# Mutating a nanobody against a carrier domain-containing protein

The target was a carrier domain-containing protein from Sphingobacteriaceae.

Target sequence: MTIKEALTTKAENLSLSSAKVELALYEANFDGATEYNAELQGMQLDLVYVTLLLESISVSEVREDDVSIKFTSDLKGIVSAIMRKWGLVDPFAPARPTVKQKQIW

Starting nanobody, numbered sequentially along the chain: QVQLVESGGGLVQTGDSLRLSCAASGRTSSINVMGWFRQAPGKERELVAAIDWRFGNTYYADFAKGRFTISRDNAKNMLYLRMSSLKPEDTAVYYCAAAKKNSSNTKESDYDYWGQGTQVTVSS

Here is the predicted structure of the unmutated complex.
């Protein structure tokens, strides 16, 4: 599958236009028409998806209705899972009371 | 723009180990992926290994898995290839390459900058 197809599939829950997917890849210096190499670029592509998730979270939190709250919560769960997968600091993790925690970002 | 200079090639015996180095200079902030290619006489240039320059994720050709290790030192702008258990079929010119874009990064055409190559010869 191409890199564009891979990101489109990852982000299908966001209902993004083809143009939005292409812009995200362009800004991250991807050639979306080439074959996806998960071993080499899986982390970078997942971080592009995190950027799109965070953008959707921002937009949805402005509305503060019940549907937006559940949708936002689901997206935050996905961000948390991706960040843990790559050993990065989870921006939505609760504070840990017994150990001083160093923030990476 | 980006200049790449390989070193560490030479004549070794079957079973030996060898470490290749590549010094990158110029506009190295534009690099997203670096890799090692090799070309034996009469053959096409083929990928040996690639590394994501920012995060260090790696990809190896099948013949290299378990024998070769790609690594980088971003502070020194150095790329390395440690080759072990060398065989006569590993005899080739080894090239350092750099790509501005994240792509498949497995083909010669995916790379924008190239070194002049360093000869590795493995005798029986």
């Amino acid at each position: 599958m191409t890199i564009k197809e891979a990101l489109t599939t990852k982000a299908e829950n966001l209902s993004l236009s083809s143009a939005k997917v292409e812009l995200a890849l362009y800004e991250a210096n991807f050639d979306g028409a080439t074959e996806y190499n998960a071993e080499l670029q899986g982390m970078q592509l997942d971080l592009v998806y995190v950027t799109l998730l965070l953008e959707s979270i921002s937009v949805s939190e402005v509305r503060e209705d019940d549907v937006s709250i559940k949708f936002t919560s689901d997206l935050k769960g996905i961000v948390s899972a991706i960040m843990r997968k790559w050993g990065l600091v989870d921006p939505f993790a609760p504070a840990r009371p017994t150990v001083k925690q160093k923030q990476i970002w | 723009q980006v200049q790449l200079v390989e070193s560490g090639g030479g004549l070794v015996q079957t079973g030996d180990s060898l470490r290749l180095s590549c010094a990158a200079s110029g506009r190295t902030s534009s690099i997203n992926v670096m890799g090692w290619f090799r070309q034996a006489p009469g053959k096409e240039r083929e990928l040996v290994a690639a590394i994501d320059w920012r995060f260090g994720n790696t990809y190896y050709a099948d013949f290299a898995k378990g024998r070769f290790t790609i690594s980088r030192d971003n502070a020194k702008n150095m790329l390395y290839l440690r080759m072990s258990s060398l065989k006569p079929e590993d005899t080739a010119v080894y090239y350092c390459a750099a790509a501005k874009k994240n792509s498949s990064n497995t083909k010669e055409s995916d790379y924008d900058y190239w070194g002049q190559g360093t000869q590795v010869t493995v005798s029986s």

All structures and changes in binding described here were predicted by computation, and none was observed experimentally.

Design 1. F55V+S104Y+N105V altered two binder loops. In CDR2, F55 had rested against target M43, Q44 and L47. In CDR3, S104 had touched target E35 and made backbone hydrogen bonds to T34 and N37, while N105 had touched target L40 and hydrogen-bonded to Q41. Carrying these mutations, the modelled complex appeared far less stable than the starting one, which remained the incumbent. The binder could not be placed reliably, so no single mutation could be blamed.

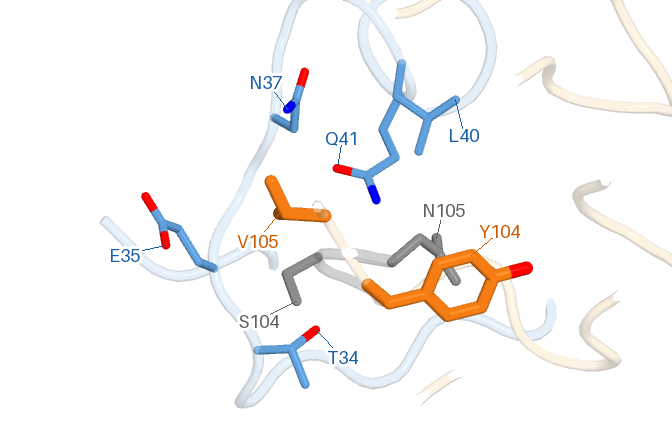
S104Y and N105V near target T34, N37, L40 and Q41, with old side chains gray, new ones orange and target residues blue. Only one of the repeated predictions is pictured each time, with dashes for its possible hydrogen bonds; only those that persist from model to model count as bonds in the text.

Design 2. Y59N+S104K+T106S replaced S104 again, along with CDR2 residue Y59, which had lain against target N37 and E39, and CDR3 residue T106, which had grazed target N37. The prediction amounted to a large setback. No dependable binding geometry emerged. Losing the aromatic ring or putting a long lysine into a closely fitted loop might have been responsible.

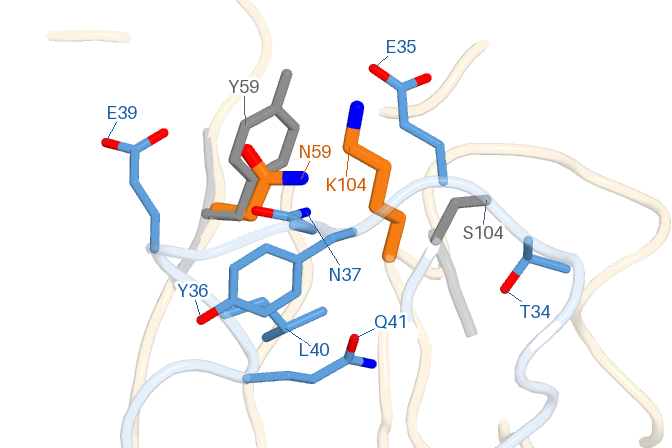
S104K and Y59N, overlaid on the earlier pose, near target T34, E35, N37 and E39.

Design 3. D52E+F55Y+S103T made conservative changes at F55, at CDR2 residue D52, which had hydrogen-bonded to target Q44, and at CDR3 residue S103, which had touched target T34 and bonded through its backbone to Q41. In this model, the binder appeared no better or worse at binding, and the incumbent stayed. All three replacements kept the old contacts. Added packing around target L40 may have offset a lost bond between binder S104 and target T34.

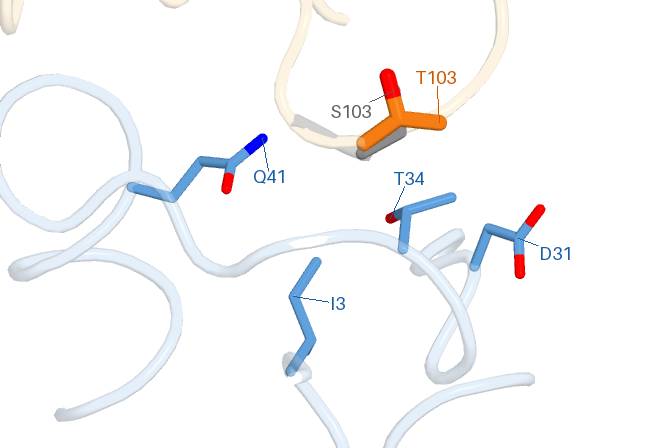
S103T beside target I3, D31, T34 and Q41.

Design 4. N32F+S103T+S104G changed CDR1 residue N32, which had scarcely reached target N29, and both serines facing target T34. As a result, predicted affinity was lost. F32 packed against target N29, but G104 kept only the bond to target N37, and binder T103 and N105 no longer bonded to target Q41. A loosened CDR3 may have outweighed the new packing.

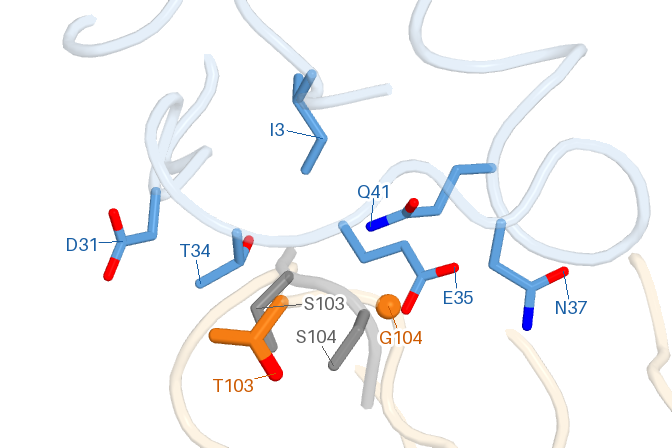
S104G and S103T near target T34, E35, N37 and Q41.

Design 5. N32Q+N57T+K101I involved all three CDRs. N32 had brushed target N29, N57 had leaned on target L40, and K101 had lightly touched target N29 and D31. For this variant, computed affinity improved, and it became the incumbent. Q32 packed against target N29 and I101 against target D31, while T57 hydrogen-bonded to the backbone of target L40 and touched M43. Together these gains apparently outweighed the loss of bonds from binder D52 and N105 to target Q44 and Q41.

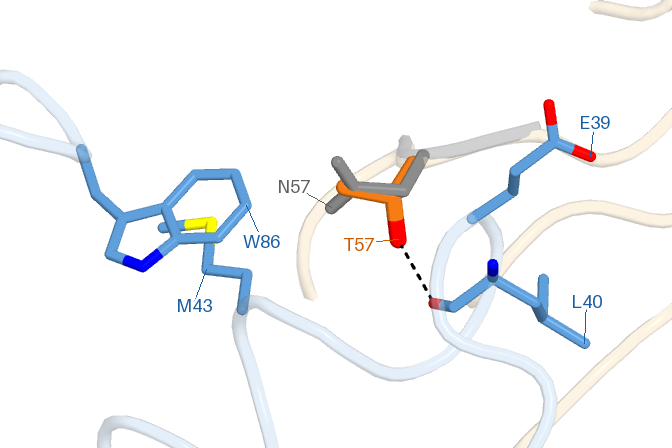
N57T among target E39, L40, M43 and W86.

Design 6. R54Y+F55P+S103Y replaced CDR2 residue R54, which had no lasting target contact, F55 on the target helix at M43, Q44 and L47, and S103 beside target T34 and Q41. Once these were in the sequence, expected affinity was much lower. The model found no convincing arrangement. Proline could have distorted CDR2, or tyrosine crowded CDR3, but neither idea could be checked.

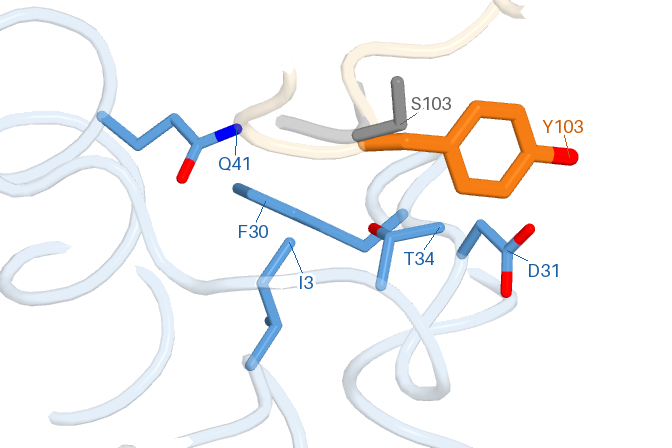
S103Y, overlaid on the earlier pose, near target F30, D31, T34 and Q41.

Design 7. N102L changed a CDR3 asparagine that had touched target F30 and hydrogen-bonded to the backbone of A28, N29 and D31. Carrying N102L, the predicted complex appeared more stable than the incumbent and replaced it. Leucine kept the backbone-to-backbone bonds with target N29 and D31 and packed against N29, F30, Q41 and Q44. Binder D52 and N105 also regained their bonds to target Q44 and Q41, so the benefit may have come partly through these neighbours.

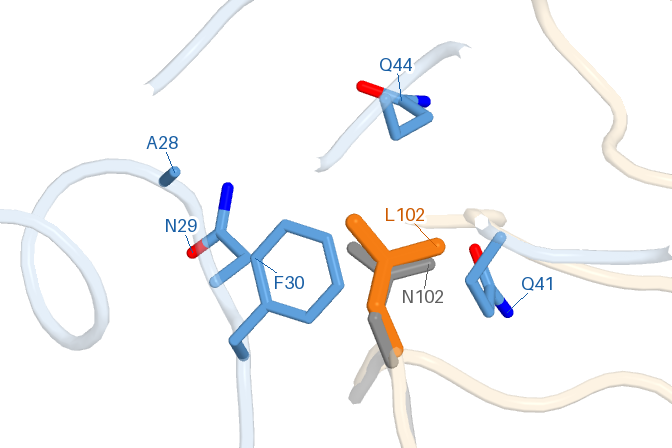
N102L among target A28, N29, F30, Q41 and Q44.

Design 8. S104G alone removed the side chain of a residue that had touched target E35 and bonded through its backbone to T34 and N37. In summary, the predicted change was neutral, and it was not kept. Glycine held only target N37, but the backbone of binder S103 took up a bond to target T34, probably compensating. The serine hydroxyl thus seemed dispensable.

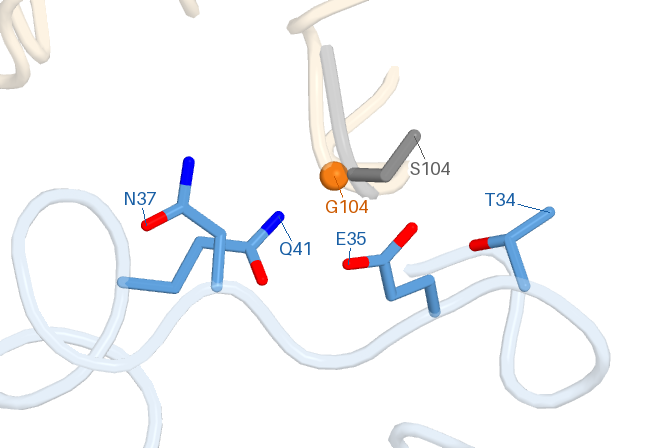
S104G beside target T34, E35, N37 and Q41.

Design 9. A50I enlarged a CDR2 alanine that had sat against target L40. In this model, it appeared to leave the binder far worse at binding. Isoleucine still touched target L40, but binder L102 lost its packing against target Q41 and Q44. The branched side chain probably held the target helix away, showing how extra hydrophobic bulk at one position could cost contacts elsewhere.

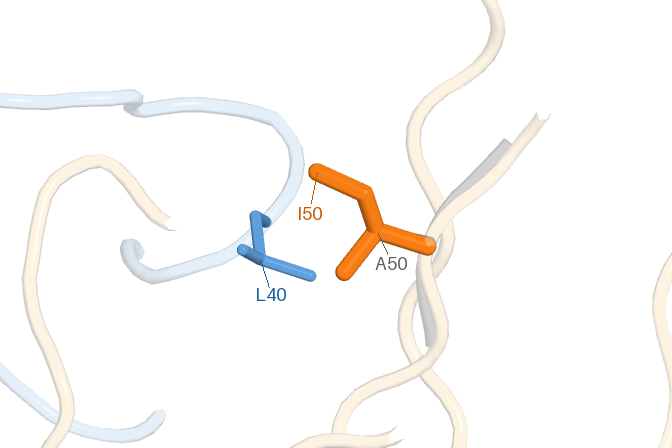
A50I beside target L40.

Design 10. F55I+I101E+S104A changed the ring on target M43, Q44 and L47, the isoleucine on target D31, and the serine at target T34, E35 and N37. As a result, computed affinity fell. A104 preserved the serine's contacts, but I55 missed target L47, binder A50 left target L40, and E101 brought a negative charge near target D31. Repulsion and poorer packing were plausible causes, despite a new bond from binder R54 to target Q44.

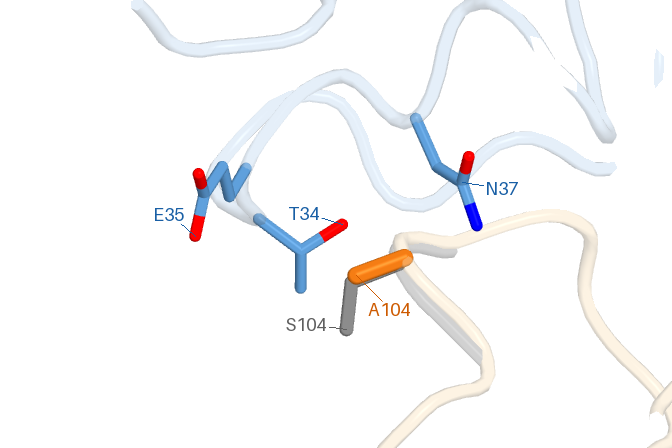
S104A beside target T34, E35 and N37.

Design 11. F55K+T58Y+L102K replaced F55 and L102, both packed around target Q44, and CDR2 residue T58, which had skimmed target E39 and L40. For this variant, predicted affinity declined sharply. No trustworthy placement was obtained. Burying charge is costly, so lysines at two packing positions were reasonable suspects, although their effects were not separated from that of Y58.

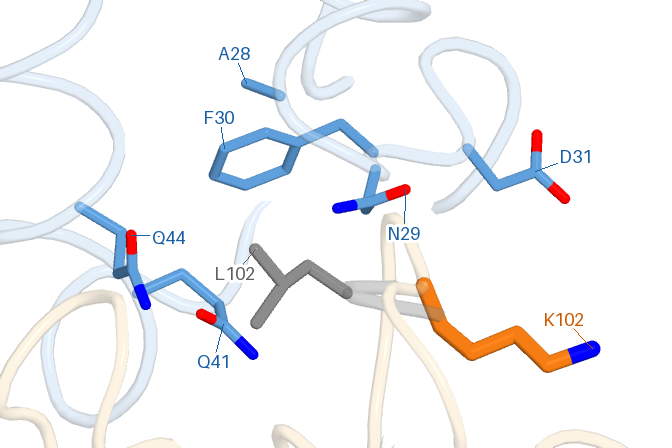
L102K, overlaid on the earlier pose, near target N29, F30, Q41 and Q44.

Design 12. N105S shortened the residue that had lain against target L40 and hydrogen-bonded to Q41. With serine in place, modelled affinity was much lower. S105 hardly reached either partner. Binder L102 also lost contact with target Q41 and Q44, and binder S104 lost its bond to target N37, suggesting that the asparagine had anchored this whole stretch of CDR3.

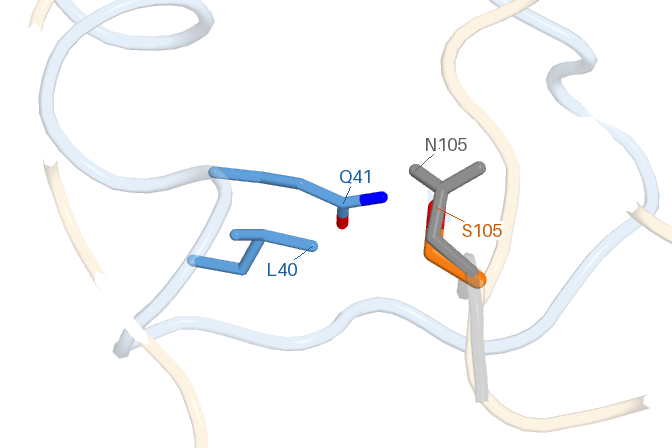
N105S beside target L40 and Q41.

Design 13. I101L exchanged the isoleucine resting on target D31 for its isomer. Carrying I101L, the computed complex appeared about as stable as the incumbent, which was retained. Leucine packed against target N29 instead, apparently trading one contact for another of similar value.

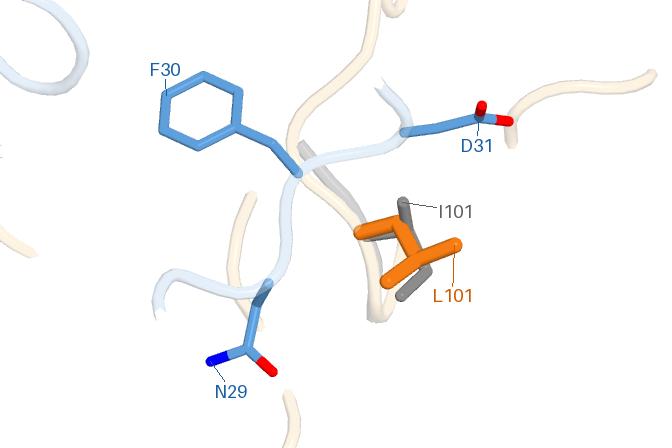
I101L near target N29, F30 and D31.

Design 14. S103N put a larger amide side chain where serine had touched target T34. The predicted result was a setback. N103 kept that contact and made a backbone bond to target Q41, but binder L102 lost its packing on Q41 and binder S104 its bond to target T34. Accommodating asparagine may have displaced the residues on either side.

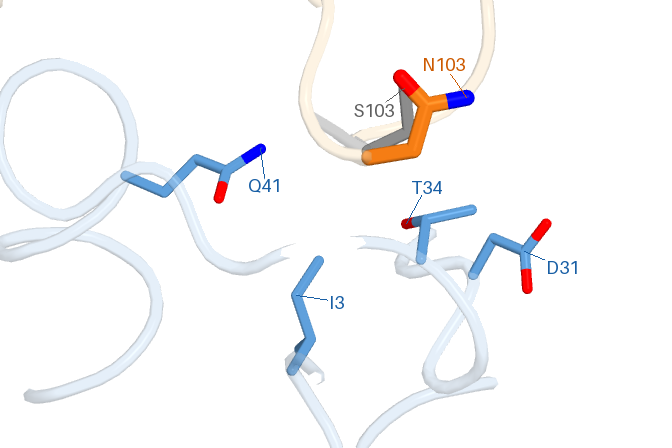
S103N beside target I3, D31, T34 and Q41.

Design 15. D52N removed the charge from the residue that had touched and hydrogen-bonded to target Q44. In this model, the binder appeared better at binding, and the design became the incumbent. N52 hydrogen-bonded to both target Q41 and Q44. An amide can donate as well as accept hydrogen bonds and costs less to bury than a carboxylate, which likely suited the paired glutamines.

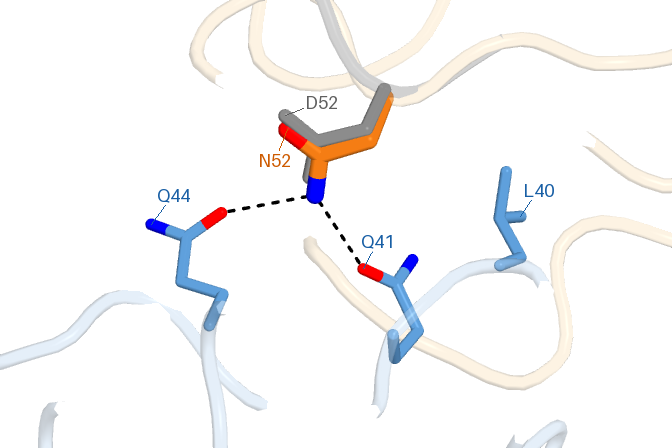
D52N beside target L40, Q41 and Q44.

Design 16. T57A+Y59W+L102I changed three contact residues. T57 had bonded to the backbone of target L40 and touched M43, Y59 had covered target N37, E39 and L40, and L102 had nestled among target N29, F30, Q41 and Q44. As a result, much predicted affinity was lost. A57 merely touched target L40, W59 reached only target E39, and I102 kept its backbone bonds but stopped packing on target N29. Any of these losses could have contributed.

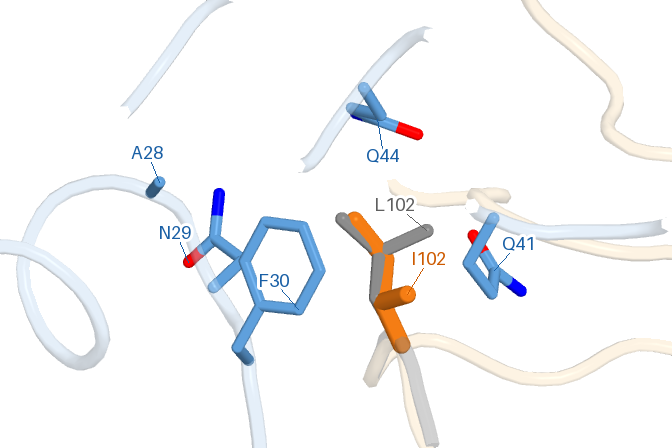
L102I among target A28, N29, F30, Q41 and Q44.

Design 17. L102N restored the original asparagine where leucine had bridged the target loop at N29 and F30 and the helix at Q41 and Q44. For this variant, predicted affinity held steady, and the incumbent kept leucine. N102 retained the backbone pairing and hydrogen-bonded to target Q41, Q44 and the A28 backbone. Polar contacts seemed to substitute for packing. Since leucine had been favored alongside binder D52, its advantage apparently depended on the residue at position 52.

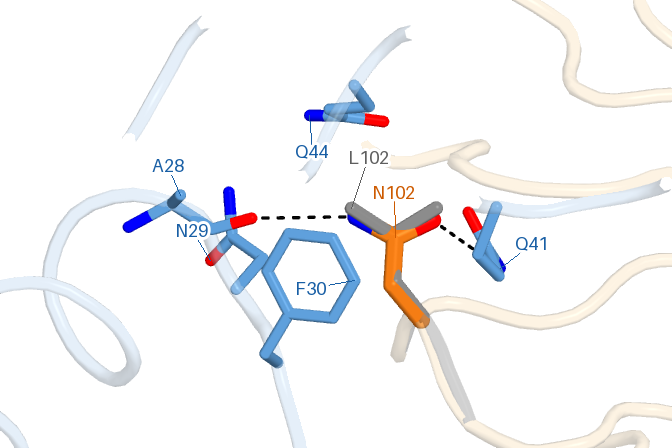
L102N among target A28, N29, F30, Q41 and Q44.

The best design overall was design 15, which carried N32Q+D52N+N57T+K101I+N102L and was predicted to bind far better than the starting nanobody.

Final sequence: QVQLVESGGGLVQTGDSLRLSCAASGRTSSIQVMGWFRQAPGKERELVAAINWRFGTTYYADFAKGRFTISRDNAKNMLYLRMSSLKPEDTAVYYCAAAKILSSNTKESDYDYWGQGTQVTVSS

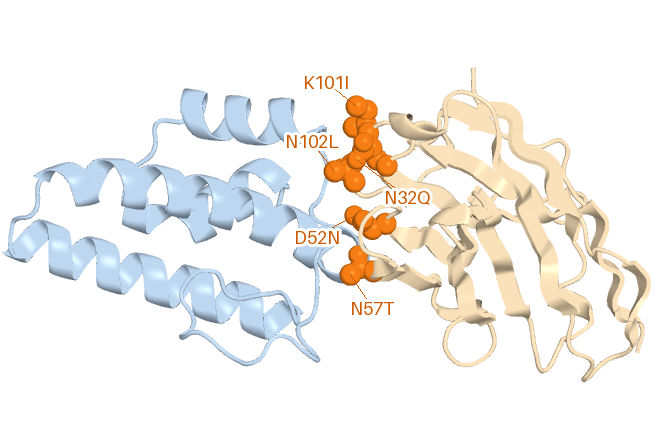
The whole final complex, with the target pale blue, the binder pale orange and side chains that differ from the start as orange spheres.

The predictions favored a binder that held both the target helix from E39 to L47 and the preceding loop from N29 to N37. At the helix, they preferred neutral amides at binder positions 52 and 105, together hydrogen-bonding to target Q41 and Q44, and a small alanine at position 50 against target L40. Binder F55 and Y59 supplied aromatic packing and T57 a hydrogen bond to the target backbone, although these positions, like Q32, were only ever changed in combinations.

Along the target loop, the hydrogen bonds came mainly from the CDR3 backbone. Binder position 101 accepted isoleucine or leucine, and position 102 took leucine or, with N52 present, asparagine. Small residues were favored next to them, with serine at 103 and serine or glycine at 104.

The clearest mutations to avoid were A50I and N105S, followed by S103N. On the weaker evidence of combined mutations, the predictions also disfavored an acidic residue facing target D31, bulky residues at binder position 104, lysine at the packing positions, and loss of the aromatic ring at position 55.